A glutamate near the end of a helix marks this site on 7,8-dihydroneopterin aldolase, a folate-pathway enzyme, here from Candidatus Peregrinibacteria. The starting design, a 73-residue minibinder, meets it with several side chains. However believable, the structures and binding effects described here are computed and have not been measured.

Target sequence: MSDIICIQGLEVQTRIGVPDEERKATQRVLVTVQMHTDTKQAGESDAIADSIDYDLVAAMIAEEATKERKTLERFAEDIASRILAEFAPTSVSVSIQKFIVPNTQAVSVSIVRP

Starting binder: SEFDKLIEENDLSTNRGFSLYQRGFRKILEERGISDDDIDAILVEIAPKWNQKPSLEEFKDFLYEIAEEVKKQ

This is the structural model for those sequences.
Amino acid sequence: MSDIICIQGLEVQTRIGVPDEERKATQRVLVTVQMHTDTKQAGESDAIADSIDYDLVAAMIAEEATKERKTLERFAEDIASRILAEFAPTSVSVSIQKFIVPNTQAVSVSIVRP
Amino acid sequence: SEFDKLIEENDLSTNRGFSLYQRGFRKILEERGISDDDIDAILVEIAPKWNQKPSLEEFKDFLYEIAEEVKKQ
């Protein structure tokens, strides 16, 4: 069982949706990531250099949000891939909620990688 | 070279330095017009090596080898 660093409910505006009309404007989505990683060294040193710098993670997600996509799955995959590559956690979960479907509180996709 | 500068300017003994290196390397590869698929393949090769906790010298040698392979393209 591993420690977790979580960014919960990061709000981004992105052009996403299967219908072309849905992508003509940005829409609000919430991104939650959980990065499984050993936090003991940062806890001992009290230095961000020994941790996953979640400000850098959030900035990367905001950068990815500038790209246009059709599916939530594609966005989640891109986020997970970059987190694994740039921050090297043991594993990552990515959850994205969008709020476009009438009479629902949200539609969400959640993935775990590897 | 820009690859040498990137390797030497980041503190590759720390997690944060590794993360900044990978971000900078992606940007260099993008500027050279390398496809997203090829970039992903390169970065996926690097991250597991970091997780093996190599010595700083071993990791830098590995990164220089990768840079030389990229220069040949």
């Amino acid at each position: 069982m591993s420690d977790i660093i979580c960014i919960q409910g990061l709000e981004v505006q992105t052009r996403i949706g299967v219908p072309d009309e849905e992508r003509k404007a940005t829409q609000r989505v919430l991104v939650t990531v959980q990065m499984h990683t050993d936090t003991k060294q940062a806890g001992e040193s009290d230095a961000i250099a020994d941790s996953i710098d979640y400000d850098l993670v959030a900035a990367m997600i905001a950068e990815e949000a500038t790209k246009e996509r059709k599916t939530l799955e594609r966005f989640a995959e891109d986020i997970a891939s970059r987190i694994l590559a740039e921050f090297a956690p043991t594993s990552v979960s990515v959850s994205i909620q969008k709020f476009i479907v009438p009479n629902t509180q949200a539609v969400s996709v959640s993935i775990v990688r590897p | 070279s820009e690859f040498d500068k990137l390797i030497e300017e980041n503190d590759l003994s720390t997690n944060r330095g590794f993360s900044l290196y990978q971000r900078g390397f992606r940007k260099i590869l993008e500027e050279r017009g390398i496809s997203d698929d090829d970039i992903d393949a390169i970065l996926v090769e690097i991250a597991p090596k970091w997780n093996q906790k190599p010595s700083l010298e071993e990791f830098k040698d590995f990164l220089y080898e990768i840079a030389e392979e990229v220069k040949k393209q």

That glutamate is the target's Glu86. The binder's second helix runs across it and the patch around target Ala49, while its third helix lies against target Ala85. Each variant carries replacements in the binder and is compared with the incumbent, the best design so far.

The variant p.Arg16Tyr/p.Arg23Asn/p.Ala47Phe underperforms badly in silico. No reliable pose emerges. Tyrosine cannot reproduce Arg16's salt bridge to target Asp53, and phenylalanine may be too large where Ala47 meets target Ala85.

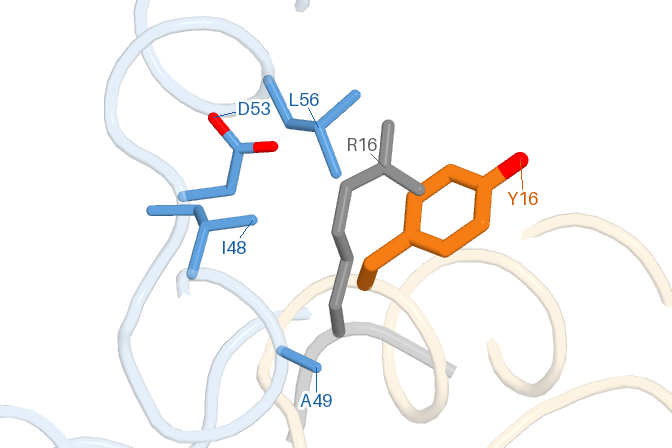
The p.Arg16Tyr replacement, overlaid on the earlier pose near target Ile48, Ala49 and Asp53, with the old side chain gray, the new one orange and target residues blue. In every panel, a dashed line is a polar contact in that particular model; the text goes by what most predictions agree on, which may be fewer bonds.

With p.Phe18Tyr/p.Arg23His/p.Asn51Asp, affinity is expected to fall sharply. The binder's placement becomes uncertain. Phe18 rests on target Ala88 and Asn51 grazes it, so an added hydroxyl or charge may be unwelcome beside that methyl group.

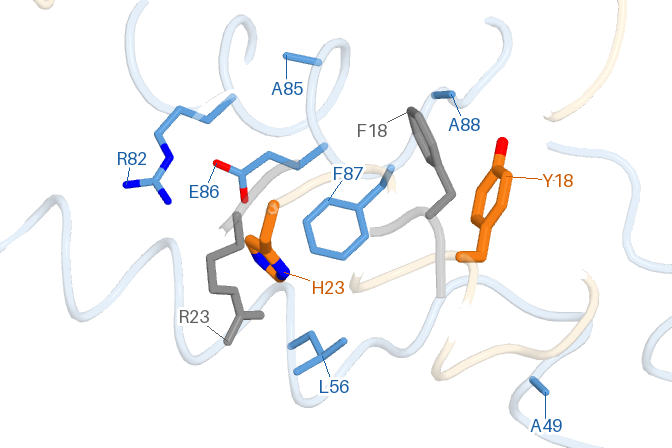
An overlay of p.Phe18Tyr/p.Arg23His on the earlier pose, near target Arg82, Glu86 and Ala88.

The pair p.Asn15Arg/p.Ser19Thr is predicted to improve binding and becomes the incumbent. Arg15 gives up asparagine's contacts with target Asp50 but keeps the backbone hydrogen bond to Ala49. Its long side chain lies along target Ser51 and Ile52 and hydrogen-bonds to Thr37 and the backbone of Phe87 and Ala88. Thr19 retains serine's bond to the target's Glu86 backbone and adds packing on that residue. Either replacement could contribute.

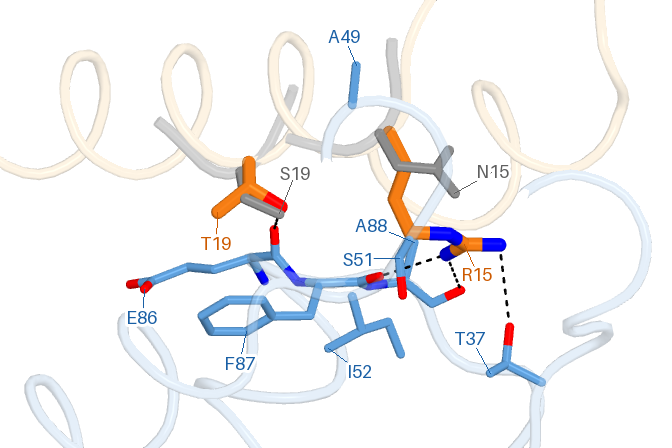
The p.Asn15Arg/p.Ser19Thr pair with target Thr37, Ile52, Glu86 and Phe87.

For p.Asp40Asn/p.Leu63Val, predicted binding is essentially unchanged, and the incumbent stays. Like the aspartate, Asn40 only brushes the target near Ser81, and position 63 makes no lasting contact.

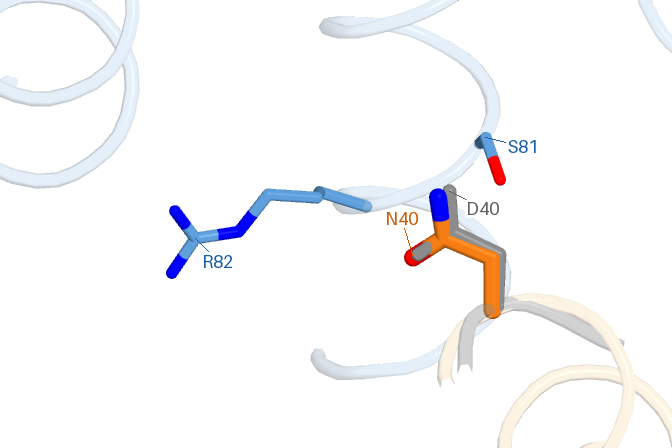
The p.Asp40Asn replacement beside target Ser81 and Arg82.

The variant p.Thr14Val/p.Arg15Phe/p.Phe18Tyr is predicted to impair binding severely. It yields no dependable pose. Phenylalanine cannot supply Arg15's side-chain hydrogen bonds, but the replacements facing target Ala49 and Ala88 may also matter.

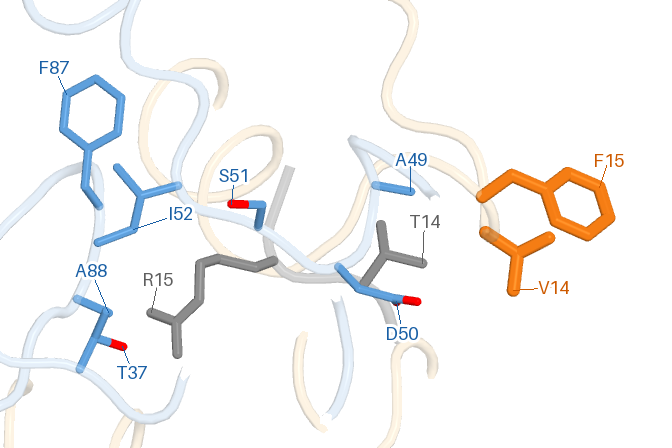
An overlay of p.Thr14Val/p.Arg15Phe on the earlier pose, near target Thr37, Ala49 and Ile52.

The combination p.Asp40Asn/p.Pro48Lys/p.Ser55Pro outperforms the incumbent in silico and replaces it. Asn40 now hydrogen-bonds to target Ser81, and binder Leu43 settles on target Ala85. Binder positions 48 and 55 have no lasting target contact. Since Asn40 brought no gain alongside Val63, these two may help indirectly, perhaps by adjusting the fold.

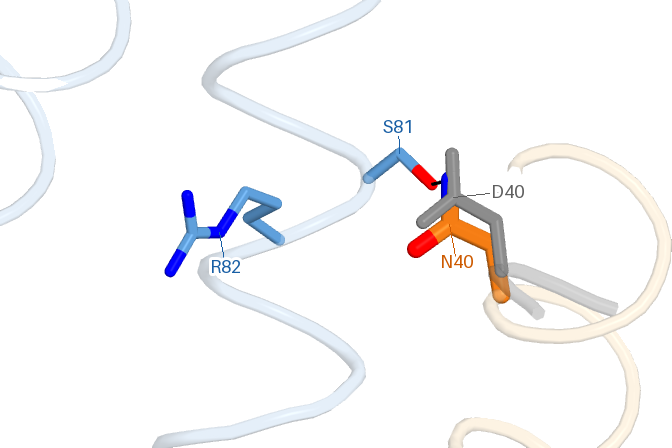
Target Ser81 and Arg82 next to p.Asp40Asn.

Introducing p.Arg15Trp/p.Asn51Tyr is expected to reduce affinity greatly. The complex has no trustworthy pose. Both original residues hydrogen-bond to the backbone of target Ala88, an arrangement that bulky rings probably cannot copy.

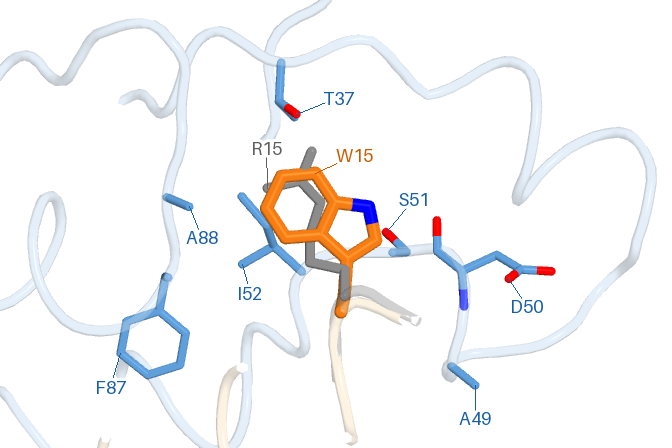
The p.Arg15Trp replacement among target Thr37, Ile52, Phe87 and Ala88.

The pair p.Thr14Val/p.Asn51Phe underperforms by a wide margin in silico. Its position on the target is unresolved. Valine removes a hydroxyl beside target Ala49, and phenylalanine removes the amide that bonds to target Ala88; either loss might be responsible.

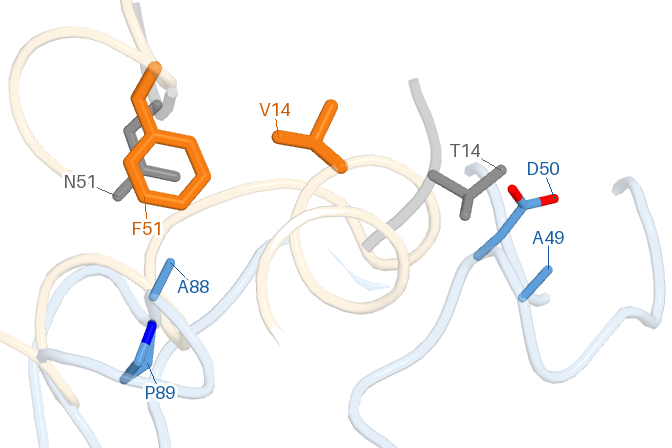
An overlay of p.Thr14Val/p.Asn51Phe on the earlier pose, near target Ala49, Ala88 and Pro89.

With p.Thr19Arg/p.Arg26Trp, binding is predicted to suffer. Arg19 keeps the bond to the target's Glu86 backbone, but Trp26 loses arginine's salt bridge to Glu86 and packing on Arg82. Binder residues 14 and 15 also lose their contacts with target Ala49, suggesting a shifted helix.

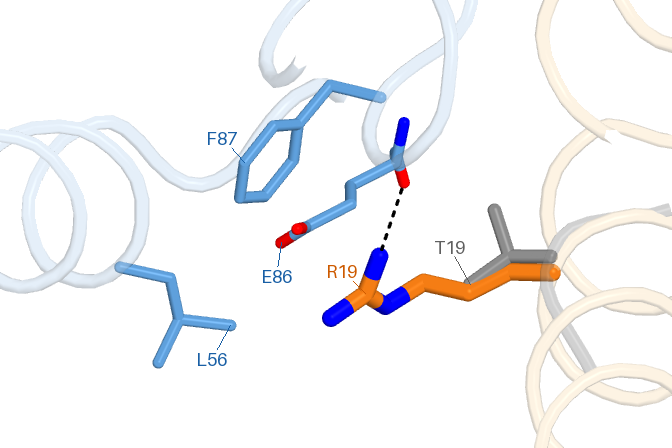
The p.Thr19Arg replacement near target Leu56, Glu86 and Phe87, with the old binder overlaid on the new pose.

The variant p.Arg15Phe/p.Arg23Tyr is expected to reduce affinity. Phe15 still covers target Ser51 and Ile52 but forms none of arginine's side-chain hydrogen bonds. Tyr23 rests on target Glu86 much as arginine does, so position 15 seems the likelier cause.

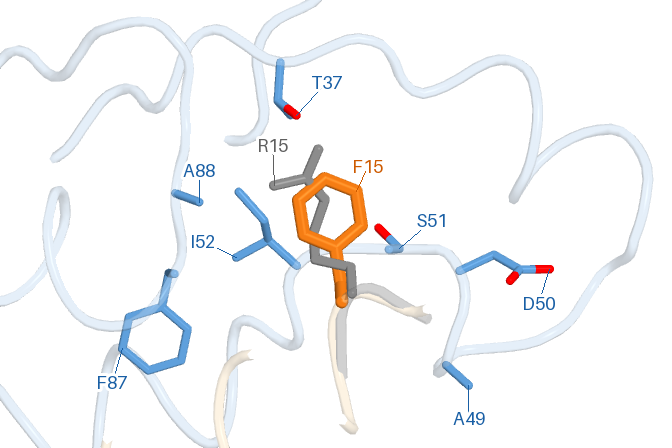
Target Thr37, Asp50, Ser51 and Ile52 around p.Arg15Phe.

For p.Thr14Asp/p.Gln22Lys, a large drop in affinity is expected. Asp14 trades packing on target Ala49 for a hydrogen bond to Gln41 and sits near the target's Asp50, which probably repels it. Lys22 loses glutamine's bond to the target's Ala85 backbone, and binder Arg15 loses its bond to target Ala49.

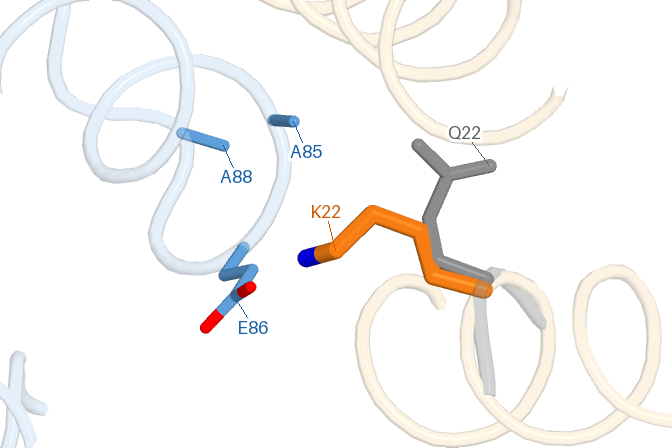
The p.Gln22Lys replacement near target Ala85 and Glu86, with the old binder overlaid on the new pose.

The combination p.Phe18Asn/p.Val44Glu/p.Ala47Arg is predicted to impair binding heavily. No convincing pose is found. Nonpolar side chains resting on target Ala85 and Ala88 all become polar or charged, and such groups are likely costly to bury against alanines.

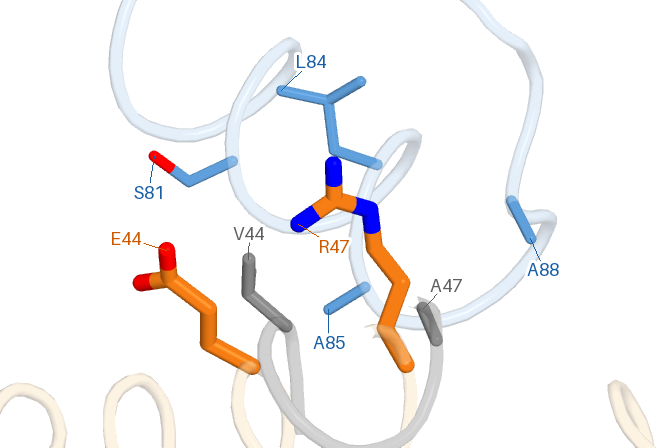
The p.Val44Glu/p.Ala47Arg replacements facing target Leu84, Ala85 and Ala88.

The pair p.Arg15Leu/p.Phe18Thr performs about level with the incumbent in silico and is not kept. Leu15 holds the backbone bond to target Ala49 and the packing on Ser51 and Ile52, without arginine's other hydrogen bonds. Thr18 leaves target Ala88, which binder Ala47 now touches. Evidently neither Arg15 nor Phe18 is indispensable in the model; leucine may compensate through a good nonpolar fit.

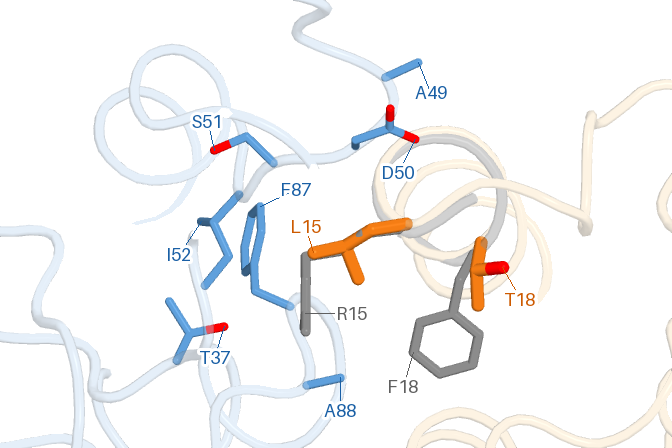
The p.Arg15Leu/p.Phe18Thr pair with target Ser51, Ile52 and Ala88.

The variant p.Arg15Ala/p.Arg26Tyr/p.Asn51Glu underperforms drastically in silico. Its pose cannot be settled. Ala15 is probably too short to cover target Ile52, Tyr26 cannot form the salt bridge to target Glu86, and Glu51 offers no donor for the target's Ala88 carbonyl.

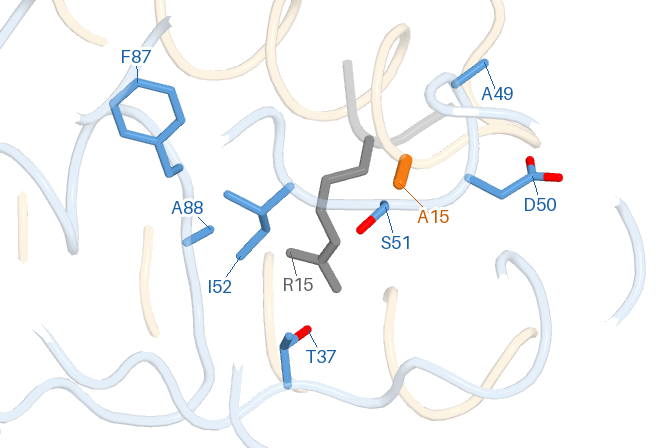
Target Thr37, Ser51 and Ile52 around p.Arg15Ala.

Introducing p.Asn10His/p.Val44Ile is expected to enhance affinity, and this variant becomes the incumbent. Valine touches only target Ala85, whereas isoleucine's extra carbon also reaches Leu84. Binder Asn40 and Ala47 gain packing on target Ser81 and Ala88, respectively. His10 makes no lasting contact, so fuller nonpolar packing is the likelier explanation, though it is not isolated.

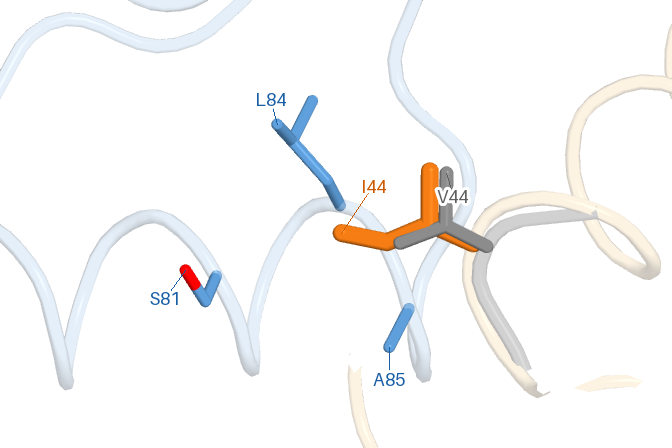
The p.Val44Ile replacement beside target Ser81, Leu84 and Ala85.

With p.Arg15Val/p.Arg26Gln, binding is predicted to weaken greatly. Val15 touches target Asp50, Ser51 and Ile52 but lacks arginine's reach and side-chain hydrogen bonds. Gln26 hardly meets target Glu86. Binder Arg23 takes over the salt bridge, apparently without making up the loss.

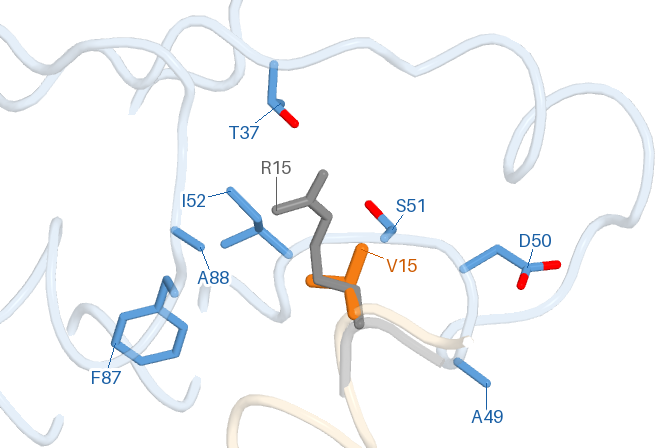
Target Asp50, Ser51 and Ile52 around p.Arg15Val.

The combination p.Thr14Tyr/p.Ala47Ile/p.Asn51Val falls far behind in silico. It has no credible pose. Larger side chains may crowd target Ala49 and Ala88, and Val51 cannot make asparagine's hydrogen bond.

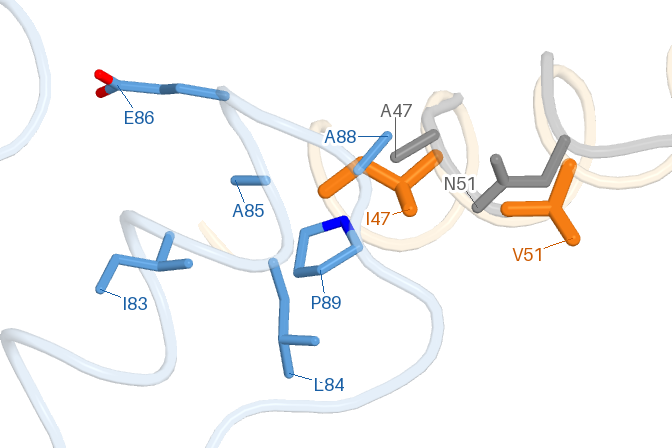
An overlay of p.Ala47Ile/p.Asn51Val on the earlier pose, near target Ala85, Ala88 and Pro89.

The pair p.Arg26Lys/p.Ala47Pro is expected to reduce affinity steeply. Lys26 stays near the like charge of target Arg82 but loses the packing there and the salt bridge to Glu86. Pro47 touches target Ala85 and Ala88 yet may distort the third helix, where binder Asp36 loses its salt bridge to target Lys67 and binder Asn40 and Leu43 lose packing.

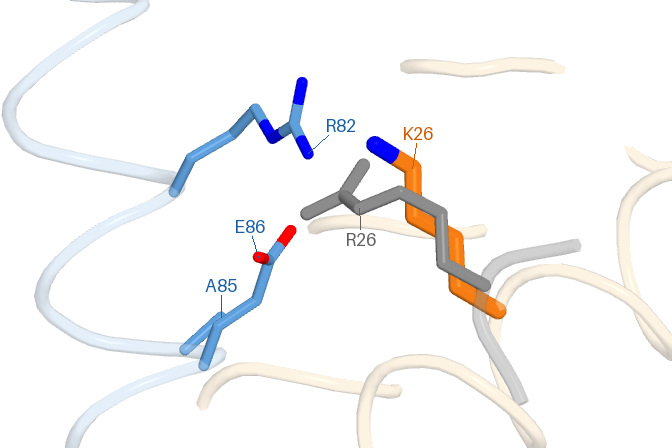
The p.Arg26Lys replacement near target Arg82, Ala85 and Glu86.

The variant p.Arg15Val/p.Arg16Ile is predicted to impair binding. Both positions keep their backbone bonds to target Ala49, but Val15 no longer reaches target Thr37 and Ile16 loses the salt bridge to target Asp53. The setback is smaller than when Val15 accompanies Gln26, hinting that Arg26 matters more than Arg16.

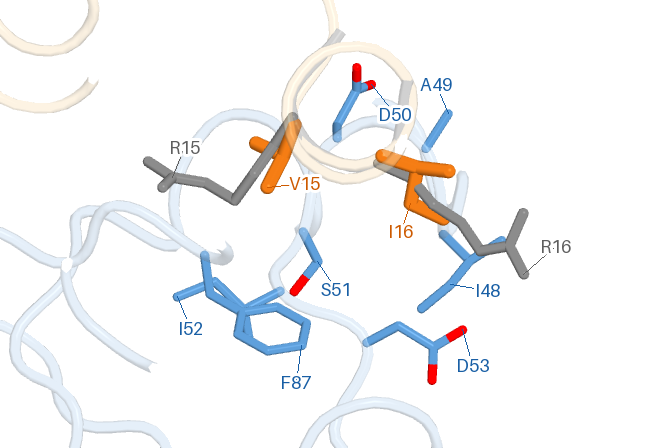
The p.Arg15Val/p.Arg16Ile pair with target Ala49, Ile52 and Asp53.

The best design overall carries p.Asn10His/p.Asn15Arg/p.Ser19Thr/p.Asp40Asn/p.Val44Ile/p.Pro48Lys/p.Ser55Pro. It far outperforms the starting binder in silico, and its interface is predicted with confidence.

Final binder: SEFDKLIEEHDLSTRRGFTLYQRGFRKILEERGISDDDINAILIEIAKKWNQKPPLEEFKDFLYEIAEEVKKQ

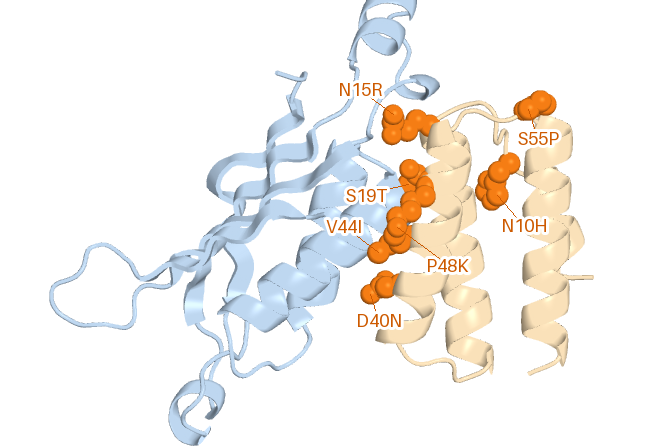
The whole final complex, with the target pale blue, the binder pale orange and side chains that differ from the start shown as orange spheres.

The predictions favor a binder whose backbone at positions 15 and 16 hydrogen-bonds to target Ala49. Position 15 suits arginine, which spans target Ser51 and Ile52 to reach polar partners. Leucine appears tolerable, whereas every variant with an aromatic residue, valine or alanine there fares worse. Arginines at 16 and 26 pair with target Asp53 and Glu86, and Thr19 and Gln22 bond to the target backbone at Glu86 and Ala85.

Against target Leu84, Ala85 and Ala88, the predictions favor close nonpolar packing from binder Leu43, Ile44 and a small Ala47, flanked by asparagines at 40 and 51. They argue against bulk, charge or proline at 47, a negative charge at 14, and giving up Arg26 or the amide of Asn51. Because every variant combines replacements, these preferences for single positions remain inferences.